# A nanobody against a helical face of a Paenibacillus spore coat protein

The chemical problem at this site is a mixed surface. The helices of the target, a spore coat protein from Paenibacillus, expose leucines and small alanines among charged and amide side chains. A binder has to cover the greasy parts without burying polar groups that have no partner.

Target sequence: MNASQMQPLTAKELEYISDSVSNEEMLLKLTAAALAVSQNPNIQNVIQSQLGTHEQHINQLIQAMQQHQALAPTQAH

Starting nanobody (VHH): QVQLVESGGGLVQPGRSLRLSCAASGYTDTIQWAAWYRQAPGKQRELVASIISDGSTFYADSVKGRFTISRDNGKNTVYLQMNSLKPEDTAVYYCNVNAREYWGQGTQVTVSS

Computed backbone of the complex, before any changes:
Amino acid sequence: MNASQMQPLTAKELEYISDSVSNEEMLLKLTAAALAVSQNPNIQNVIQSQLGTHEQHINQLIQAMQQHQALAPTQAH
Amino acid sequence: QVQLVESGGGLVQPGRSLRLSCAASGYTDTIQWAAWYRQAPGKQRELVASIISDGSTFYADSVKGRFTISRDNGKNTVYLQMNSLKPEDTAVYYCNVNAREYWGQGTQVTVSS
């Protein structure tokens, strides 16, 4: 990613990203609960893969917000 | 490079306690989910305990009431407090963070009289 070309996020973009993080967090919790009650190793592997996908999405979205926050003026006080 | 550093295993007598630690170094993402697994020779890996970012926990029935998973808030360290250890708890214990392909090296726990 070329950070020198990044623009600060608009208020609407931040709202959509925040909503996406919340949705992914709910899916993460549901997937973790499913993993905890699964007893079939093949199904556990599939569920753990899905759990990792939700975790990765959450962290990528948070990282995107942090990168754009770093581009904002410091008076983002 | 991501490293998971596990510690706290050892040889102990039944009824004693151990505390396992898993520190993630080189890991830049926030820990959203973490777990301890164990595997005895010739047996399938089993989930022992897990914790998610909101503090919710899960325990296998075989360890419920004896083991406690926890994490340092805002840090990349996960713990497993193991009380009232039994010979059937003997296994290699593995840490897994964020369900990634990276596992800790494992730490041996041996409970023997």
């Amino acid at each position: 990613m070329n950070a020198s070309q990044m623009q600060p996020l608009t208020a609407k973009e931040l709202e959509y990203i925040s909503d996406s993080v919340s949705n992914e967090e709910m899916l993460l919790k549901l997937t973790a609960a499913a993993l905890a009650v699964s007893q079939n190793p093949n199904i556990q592997n599939v569920i753990q893969s899905q759990l990792g996908t939700h975790e990765q999405h959450i962290n990528q979205l948070i990282q995107a917000m942090q990168q754009h926050q770093a581009l904002a003026p410091t008076q983002a006080h | 490079q991501v490293q998971l550093v596990e510690s706290g295993g050892g040889l102990v007598q039944p009824g004693r306690s151990l505390r396992l630690s898993c520190a993630a170094s080189g890991y830049t993402d926030t820990i959203q989910w973490a777990a301890w697994y164990r595997q005895a020779p010739g047996k399938q890996r089993e989930l022992v305990a897990s914790i998610i970012s909101d503090g919710s926990t899960f325990y296998a029935d075989s360890v419920k009431g004896r083991f406690t998973i926890s994490r340092d808030n805002g840090k990349n360290t996960v713990y497993l407090q193991m009380n009232s250890l039994k010979p059937e708890d003997t296994a290699v214990y593995y840490c897994n963070v964020n369900a990634r392909e990276y596992w800790g090296q494992g730490t041996q726990v041996t409970v023997s009289s």

Residues are numbered sequentially along each chain, not by an antibody scheme. Every structure and binding effect here is computed, and none has been measured. Each round makes one or two substitutions in the template, meaning the best design so far.

## CDR2 and the flanking loops

Round 1 makes F58L in CDR2, where the binder's Phe58 rests on the target's Ala36. The predicted interaction suffers badly. No reliable docking emerges, so there are no new contacts to read. An alanine leaves the helix surface shallow, and a broad ring may cover it better than a branched leucine can.

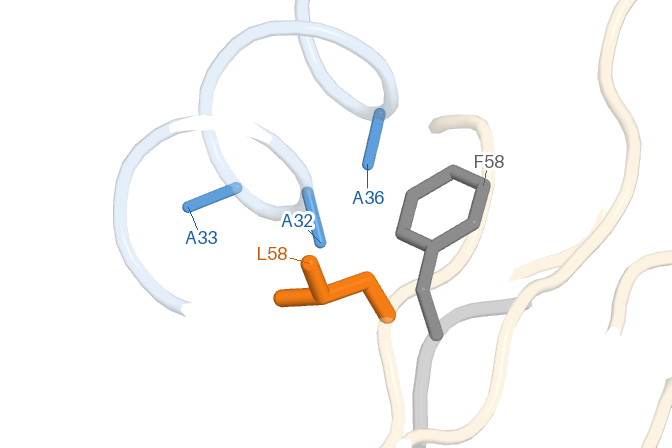
F58L beside target Ala32, Ala33 and Ala36, with the old side chain gray, the new one orange and target residues blue. The close-ups each come from a single predicted structure, whose polar contacts are dashed; only those that persist from model to model count as bonds in the text.

Round 2, D54Q, replaces the CDR2 aspartate that forms a salt bridge with target Lys29. This binder is predicted to engage much less tightly than the template, and its placement is uncertain. Glutamine can still hydrogen bond, but it is longer and neutral, so the missing charge is a plausible cause.

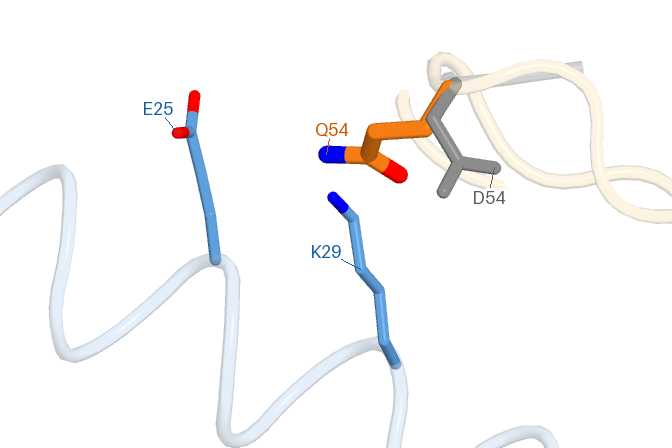
D54Q, laid onto the template's pose, with target Glu25 and Lys29.

In round 3, I52M changes the binder's Ile52, which lies against that same target lysine. Computed binding is far weaker, with no dependable pose. A stiff, β-branched isoleucine may support the lysine's aliphatic stem in a way that flexible methionine does not.

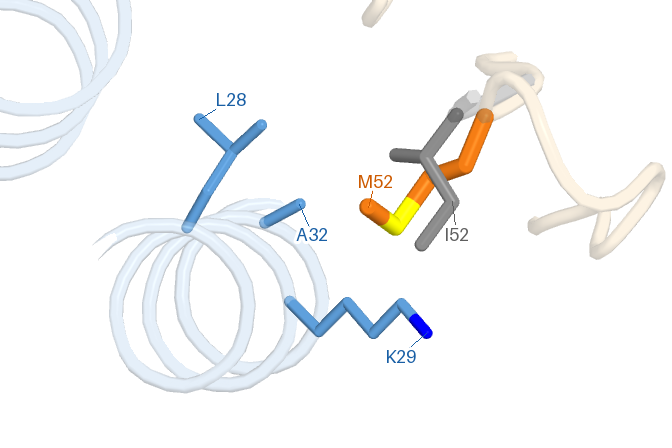
I52M with target Leu28, Lys29 and Ala32.

Round 4 combines D29H+I52Q. The binder's Asp29, in CDR1, touches target Asn59 and sits near the like charge of target Glu55, while Ile52 leans on target Lys29. The variant is expected to bind far worse, and it finds no convincing orientation. A polar amide may suit position 52 poorly, but the two effects cannot be separated.

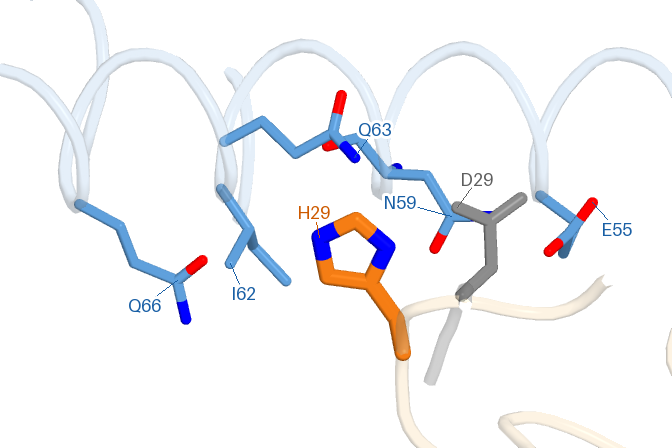
D29H with target Glu55, Asn59, Ile62, Gln63 and Gln66.

Round 5, F58H, again replaces the phenyl ring over target Ala36. The modelled interaction suffers, and the complex is too uncertain to inspect. Histidine keeps a flat ring, but a smaller and more polar one, presumably a poorer cover for a methyl group.

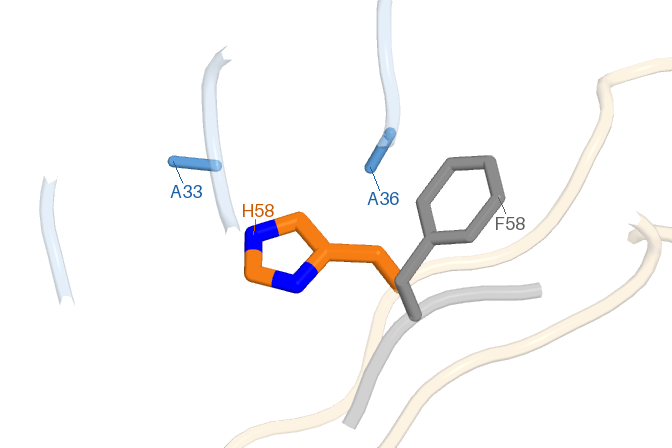
F58H with target Ala33 and Ala36.

## CDR3 and the two sides of the site

Round 6 makes R100I in CDR3, where the binder's Arg100 forms a salt bridge with target Glu55. The variant is predicted to engage less tightly than the template, and cannot be placed reliably. Isoleucine offers neither charge nor side-chain hydrogen bonds, which may matter beside this polar stretch of helix.

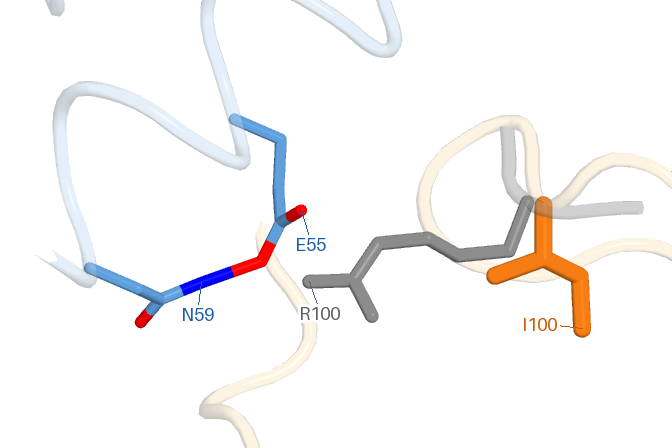
R100I with target Glu55 and Asn59.

In round 7, D54W puts an indole in place of the carboxylate paired with target Lys29. The calculation gives much weaker binding and no trustworthy arrangement. Tryptophan adds considerable bulk, but what it shares with glutamine is the lack of charge, which again points toward the salt bridge.

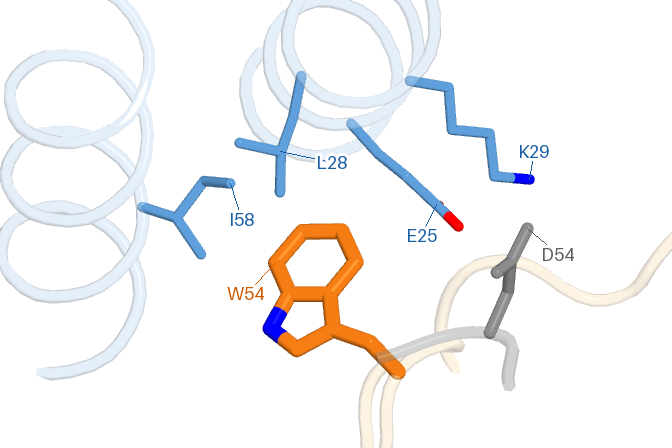
D54W with target Glu25, Leu28, Lys29 and Ile58.

Round 8, A99F, enlarges the CDR3 alanine nestled against target Gln48 and Leu51. Predicted binding is far worse, and the docking is unresolved. The methyl group probably occupies a tight space with no room for a ring.

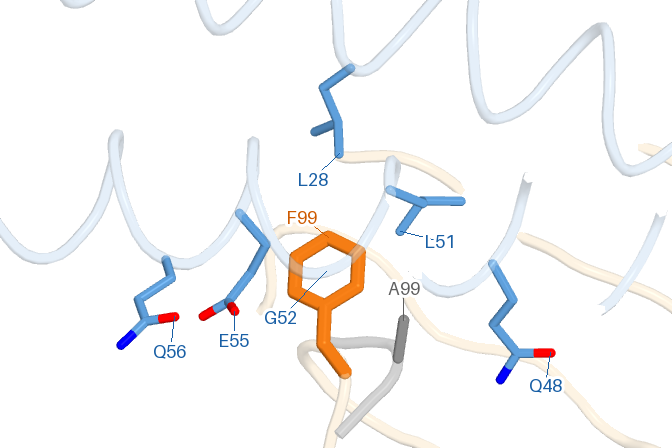
A99F, superimposed on the template's pose, with target Leu28, Gln48, Leu51, Gly52, Glu55 and Gln56.

Round 9 makes D29T, removing the binder carboxylate that lies on target Asn59 and close to Glu55. The predicted interaction is essentially unaffected. Threonine only grazes Asn59, and the binder's Ala99 loses its packing against target Gln48. Either the charge repulsion costs little, or the relief is offset by lost contact.

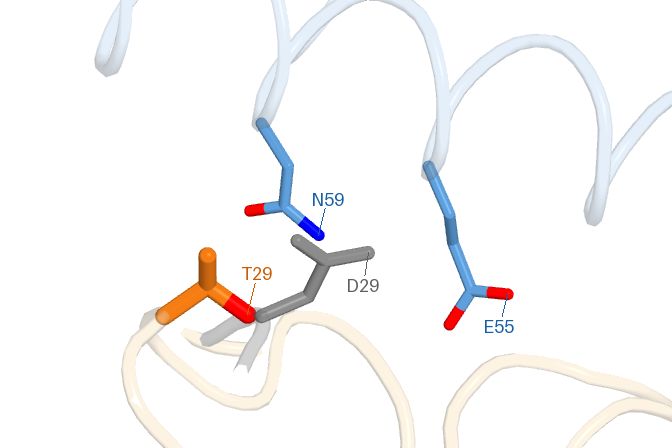
D29T with target Glu55 and Asn59.

Round 10, F58D, exchanges the ring on target Ala36 for a carboxylate. This binder is modelled as engaging less tightly than the template, with no well-defined pose. A short, charged side chain is an unlikely partner for a nonpolar patch.

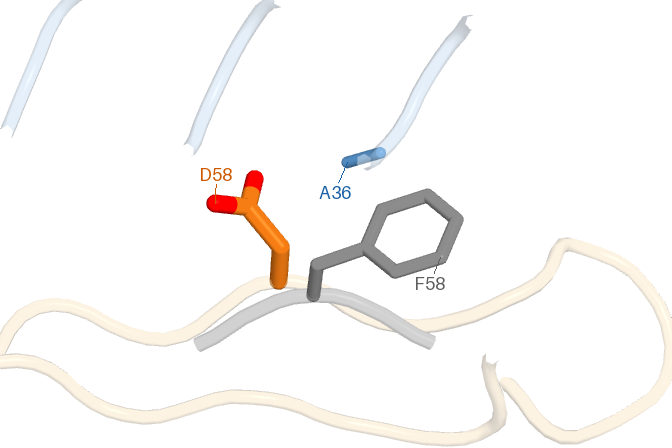
F58D with target Ala36.

## Around the target's Glu55 and Ile58

Round 11 makes N98S in CDR3, where the binder's Asn98 presses against target Glu55 and hydrogen bonds to it. Computed binding is tighter, and this variant becomes the template. Serine hardly reaches Glu55, so direct contacts do not explain the gain. Perhaps a smaller residue lets the loop settle more comfortably.

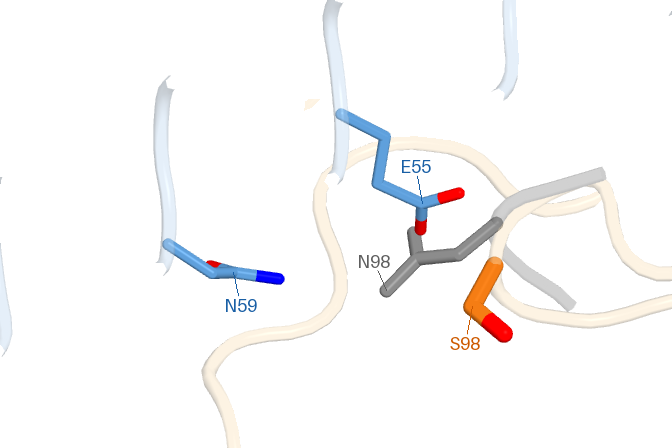
N98S with target Glu55 and Asn59.

Round 12 pairs Y27G+Q32M in CDR1. The binder's Tyr27 only brushes target Glu55 and Asn59, while its Gln32 lies across Glu55, Ile58 and Asn59 and hydrogen bonds to the last. The variant is predicted to bind far worse.

Gly27 makes no lasting contact, and Met32 meets target Leu28, Glu55 and Ile58 without the hydrogen bond. The binder's Gln44 gains contact with target Pro41, but its Ile52 leaves target Leu28 and its Ala99 loses a backbone hydrogen bond to Gln48. Glycine may loosen the loop, or methionine may shift the fit; neither is tested alone.

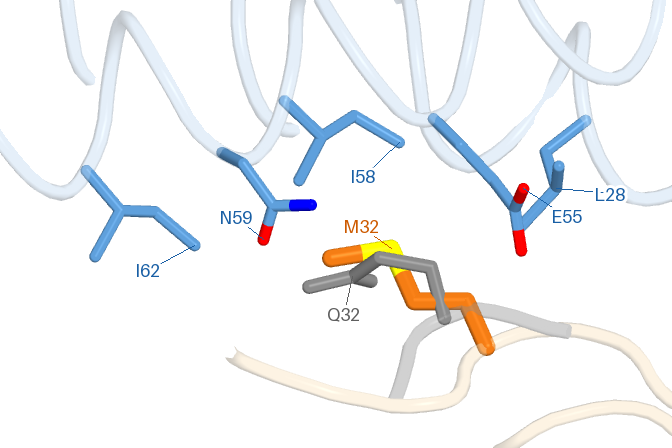
Q32M with target Leu28, Glu55, Ile58, Asn59 and Ile62.

Round 13 combines Q32L+S53N, replacing that same glutamine on target Glu55, Ile58 and Asn59, along with a CDR2 serine that skims target Leu28. The predicted interaction benefits, and both substitutions join N98S in the template.

The binder's Leu32 sits against target Glu55 and Ile58, and its Asn53 hydrogen bonds to Glu25. Its Trp33 now reaches Glu55, while its Asp29 comes away from Asn59. Nonpolar packing on Ile58 and the new polar link could each help, so the credit belongs to the pair.

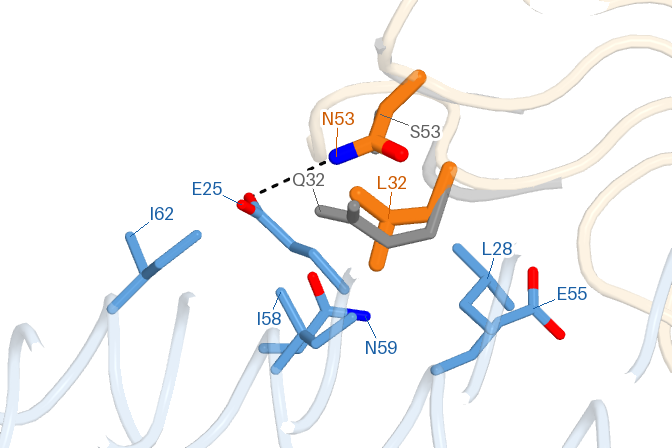
Q32L+S53N with target Glu25, Leu28, Glu55, Ile58, Asn59 and Ile62.

## The alanine patch and the central contacts

Round 14 makes I52M+F58V. In this template the binder's Ile52 covers target Leu28 and Lys29, and its Phe58 spans Ala32, Ala33 and Ala36. The variant is expected to engage far less tightly, and no credible pose remains. I52M was already unfavorable alone, so valine's share is unknown, although it would offer the alanines much less surface.

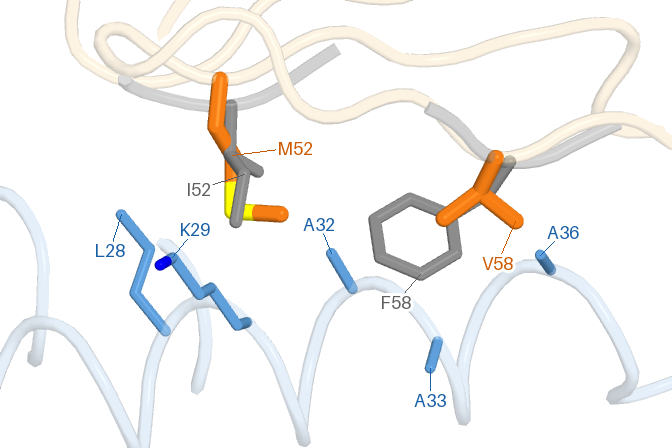
I52M+F58V with target Leu28, Lys29, Ala32, Ala33 and Ala36.

In round 15, S98K replaces the binder serine that lies just within reach of target Glu55. Computed binding is about the same, and serine stays. Lysine merely brushes Glu55 and Asn59, with no salt bridge, while the binder's Arg100 gains contact with target Ser49. Since a long residue does as well as a short one, the earlier gain looks more like relief from asparagine than a need for small size.

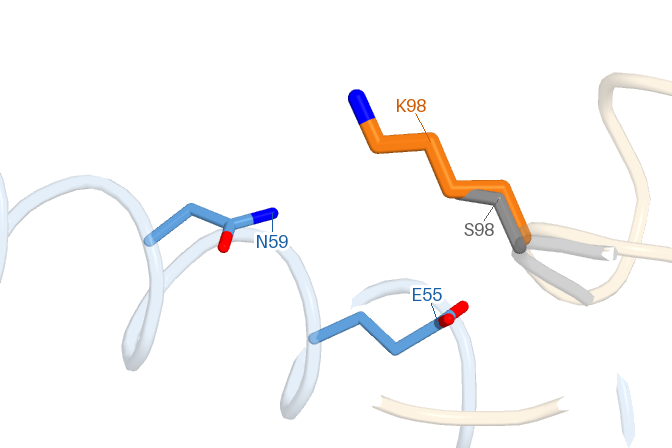
S98K with target Glu55 and Asn59.

Round 16, L32Y, enlarges the binder leucine resting on target Glu55 and Ile58. The variant is predicted to bind much worse. Tyrosine keeps those neighbors, extends to target Glu25 and Leu28, and adds a backbone hydrogen bond to Glu55, while the binder's Gln44 meets target Pro41. However, the binder's Trp33 loses Glu55 and its Asn53 loses the bond to Glu25. The ring seems to win its contacts by displacing others.

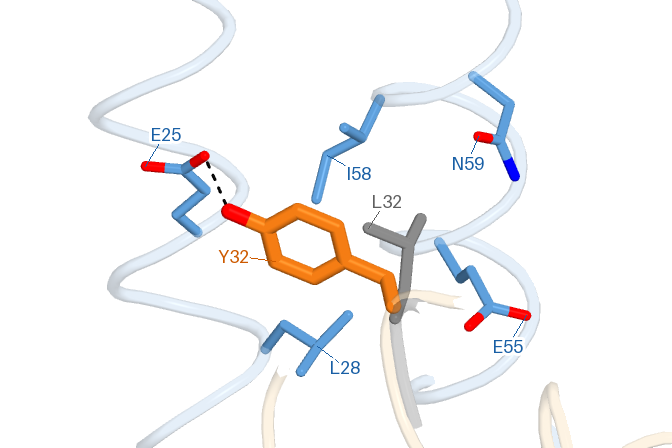
L32Y with target Glu25, Leu28, Glu55, Ile58 and Asn59.

## The polar rim and the packing inside it

Round 17 makes N53Q, lengthening the binder amide that hydrogen bonds to target Glu25. The modelled interaction is largely unaffected, and asparagine is retained. Glutamine makes only glancing contact with Glu25, and the binder's Ile52 slips off target Leu28. That hydrogen bond apparently contributes little, as is common where water can compete.

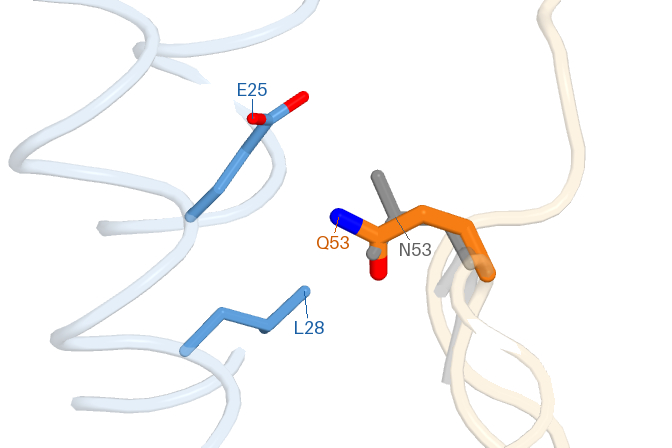
N53Q with target Glu25 and Leu28.

Round 18, R100N, replaces a binder arginine that, in the current template, no longer holds any steady contact with the target. The variant is predicted to engage more tightly and becomes the template.

Asn100 hydrogen bonds to the backbone of target Ser49, although the binder's Ile52 loses target Leu28 and its Asn53 releases Glu25. A short amide with a backbone partner plausibly beats an idle arginine. Isoleucine could not have made that side-chain bond, and it was tried while arginine still had its salt bridge.

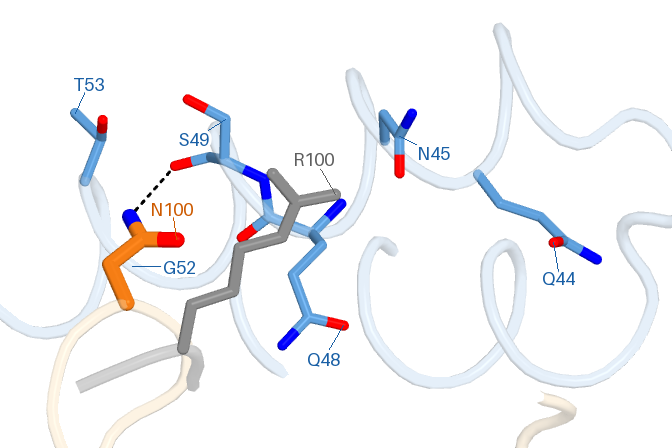
R100N with target Gln44, Asn45, Gln48, Ser49, Gly52 and Thr53.

Round 19 makes L32I, exchanging the binder leucine on target Glu55 and Ile58 for its isomer. Computed binding is weaker, so leucine stays. Isoleucine additionally touches target Leu28 and Asn59, and the binder's Ile52 regains Leu28, but its Trp33 loses Glu55 and its Ala99 stops packing against Gln48. As with tyrosine, the altered shape appears to disturb the neighboring tryptophan's contact.

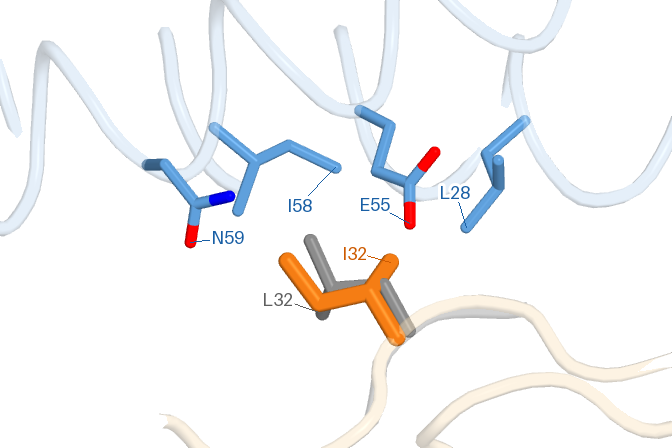
L32I with target Leu28, Glu55, Ile58 and Asn59.

## What this surface asks of a binder

The best design overall is the round 18 template, carrying Q32L+S53N+N98S+R100N. It is predicted to bind far better than the starting nanobody, with moderate confidence in the modelled interface.

Final sequence: QVQLVESGGGLVQPGRSLRLSCAASGYTDTILWAAWYRQAPGKQRELVASIINDGSTFYADSVKGRFTISRDNGKNTVYLQMNSLKPEDTAVYYCNVSANEYWGQGTQVTVSS

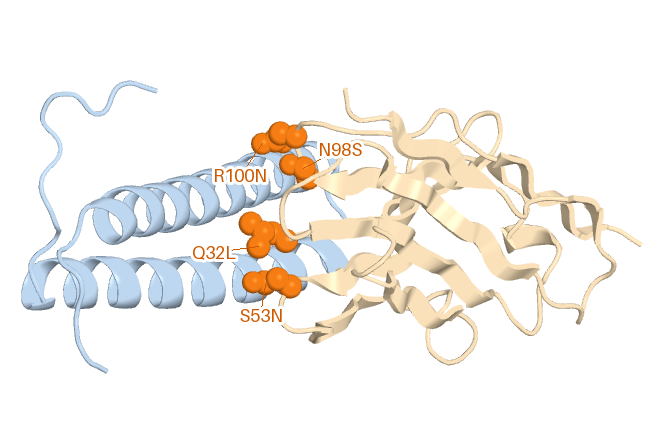
The whole final complex, with the target pale blue, the binder pale orange and side chains that differ from the start as orange spheres.

On the CDR2 side, the predictions favor a broad nonpolar ring, Phe58, over target Ala32, Ala33 and Ala36. They also favor keeping Ile52 against target Lys29 and the Asp54 carboxylate paired with its charge. The binder's Ser56 hydrogen bonds to that lysine too.

In CDR1 and CDR3, they favor leucine at binder position 32 against target Glu55 and Ile58, a small Ala99 against target Gln48 and Leu51, and an amide at 100 for the target's Ser49 backbone. The binder's Trp33 covers target Ala32, Leu35, Leu51 and Glu55, its Leu47 lies on Leu35 and Ala36, and its Tyr37 and Asn96 hydrogen bond to Gln48. Those supporting residues were never varied, so their importance is inferred from structure alone.

Binder positions 29 and 53 tolerate the polar alternatives tried singly, and 98 does better in the models with serine or lysine than with asparagine. The predictions argue against shrinking or polarizing Phe58, replacing Ile52, neutralizing Asp54, crowding position 99, or putting tyrosine or isoleucine at 32. Throughout, they favor side chains that fit without unsettling their neighbors over those that simply touch more of the target.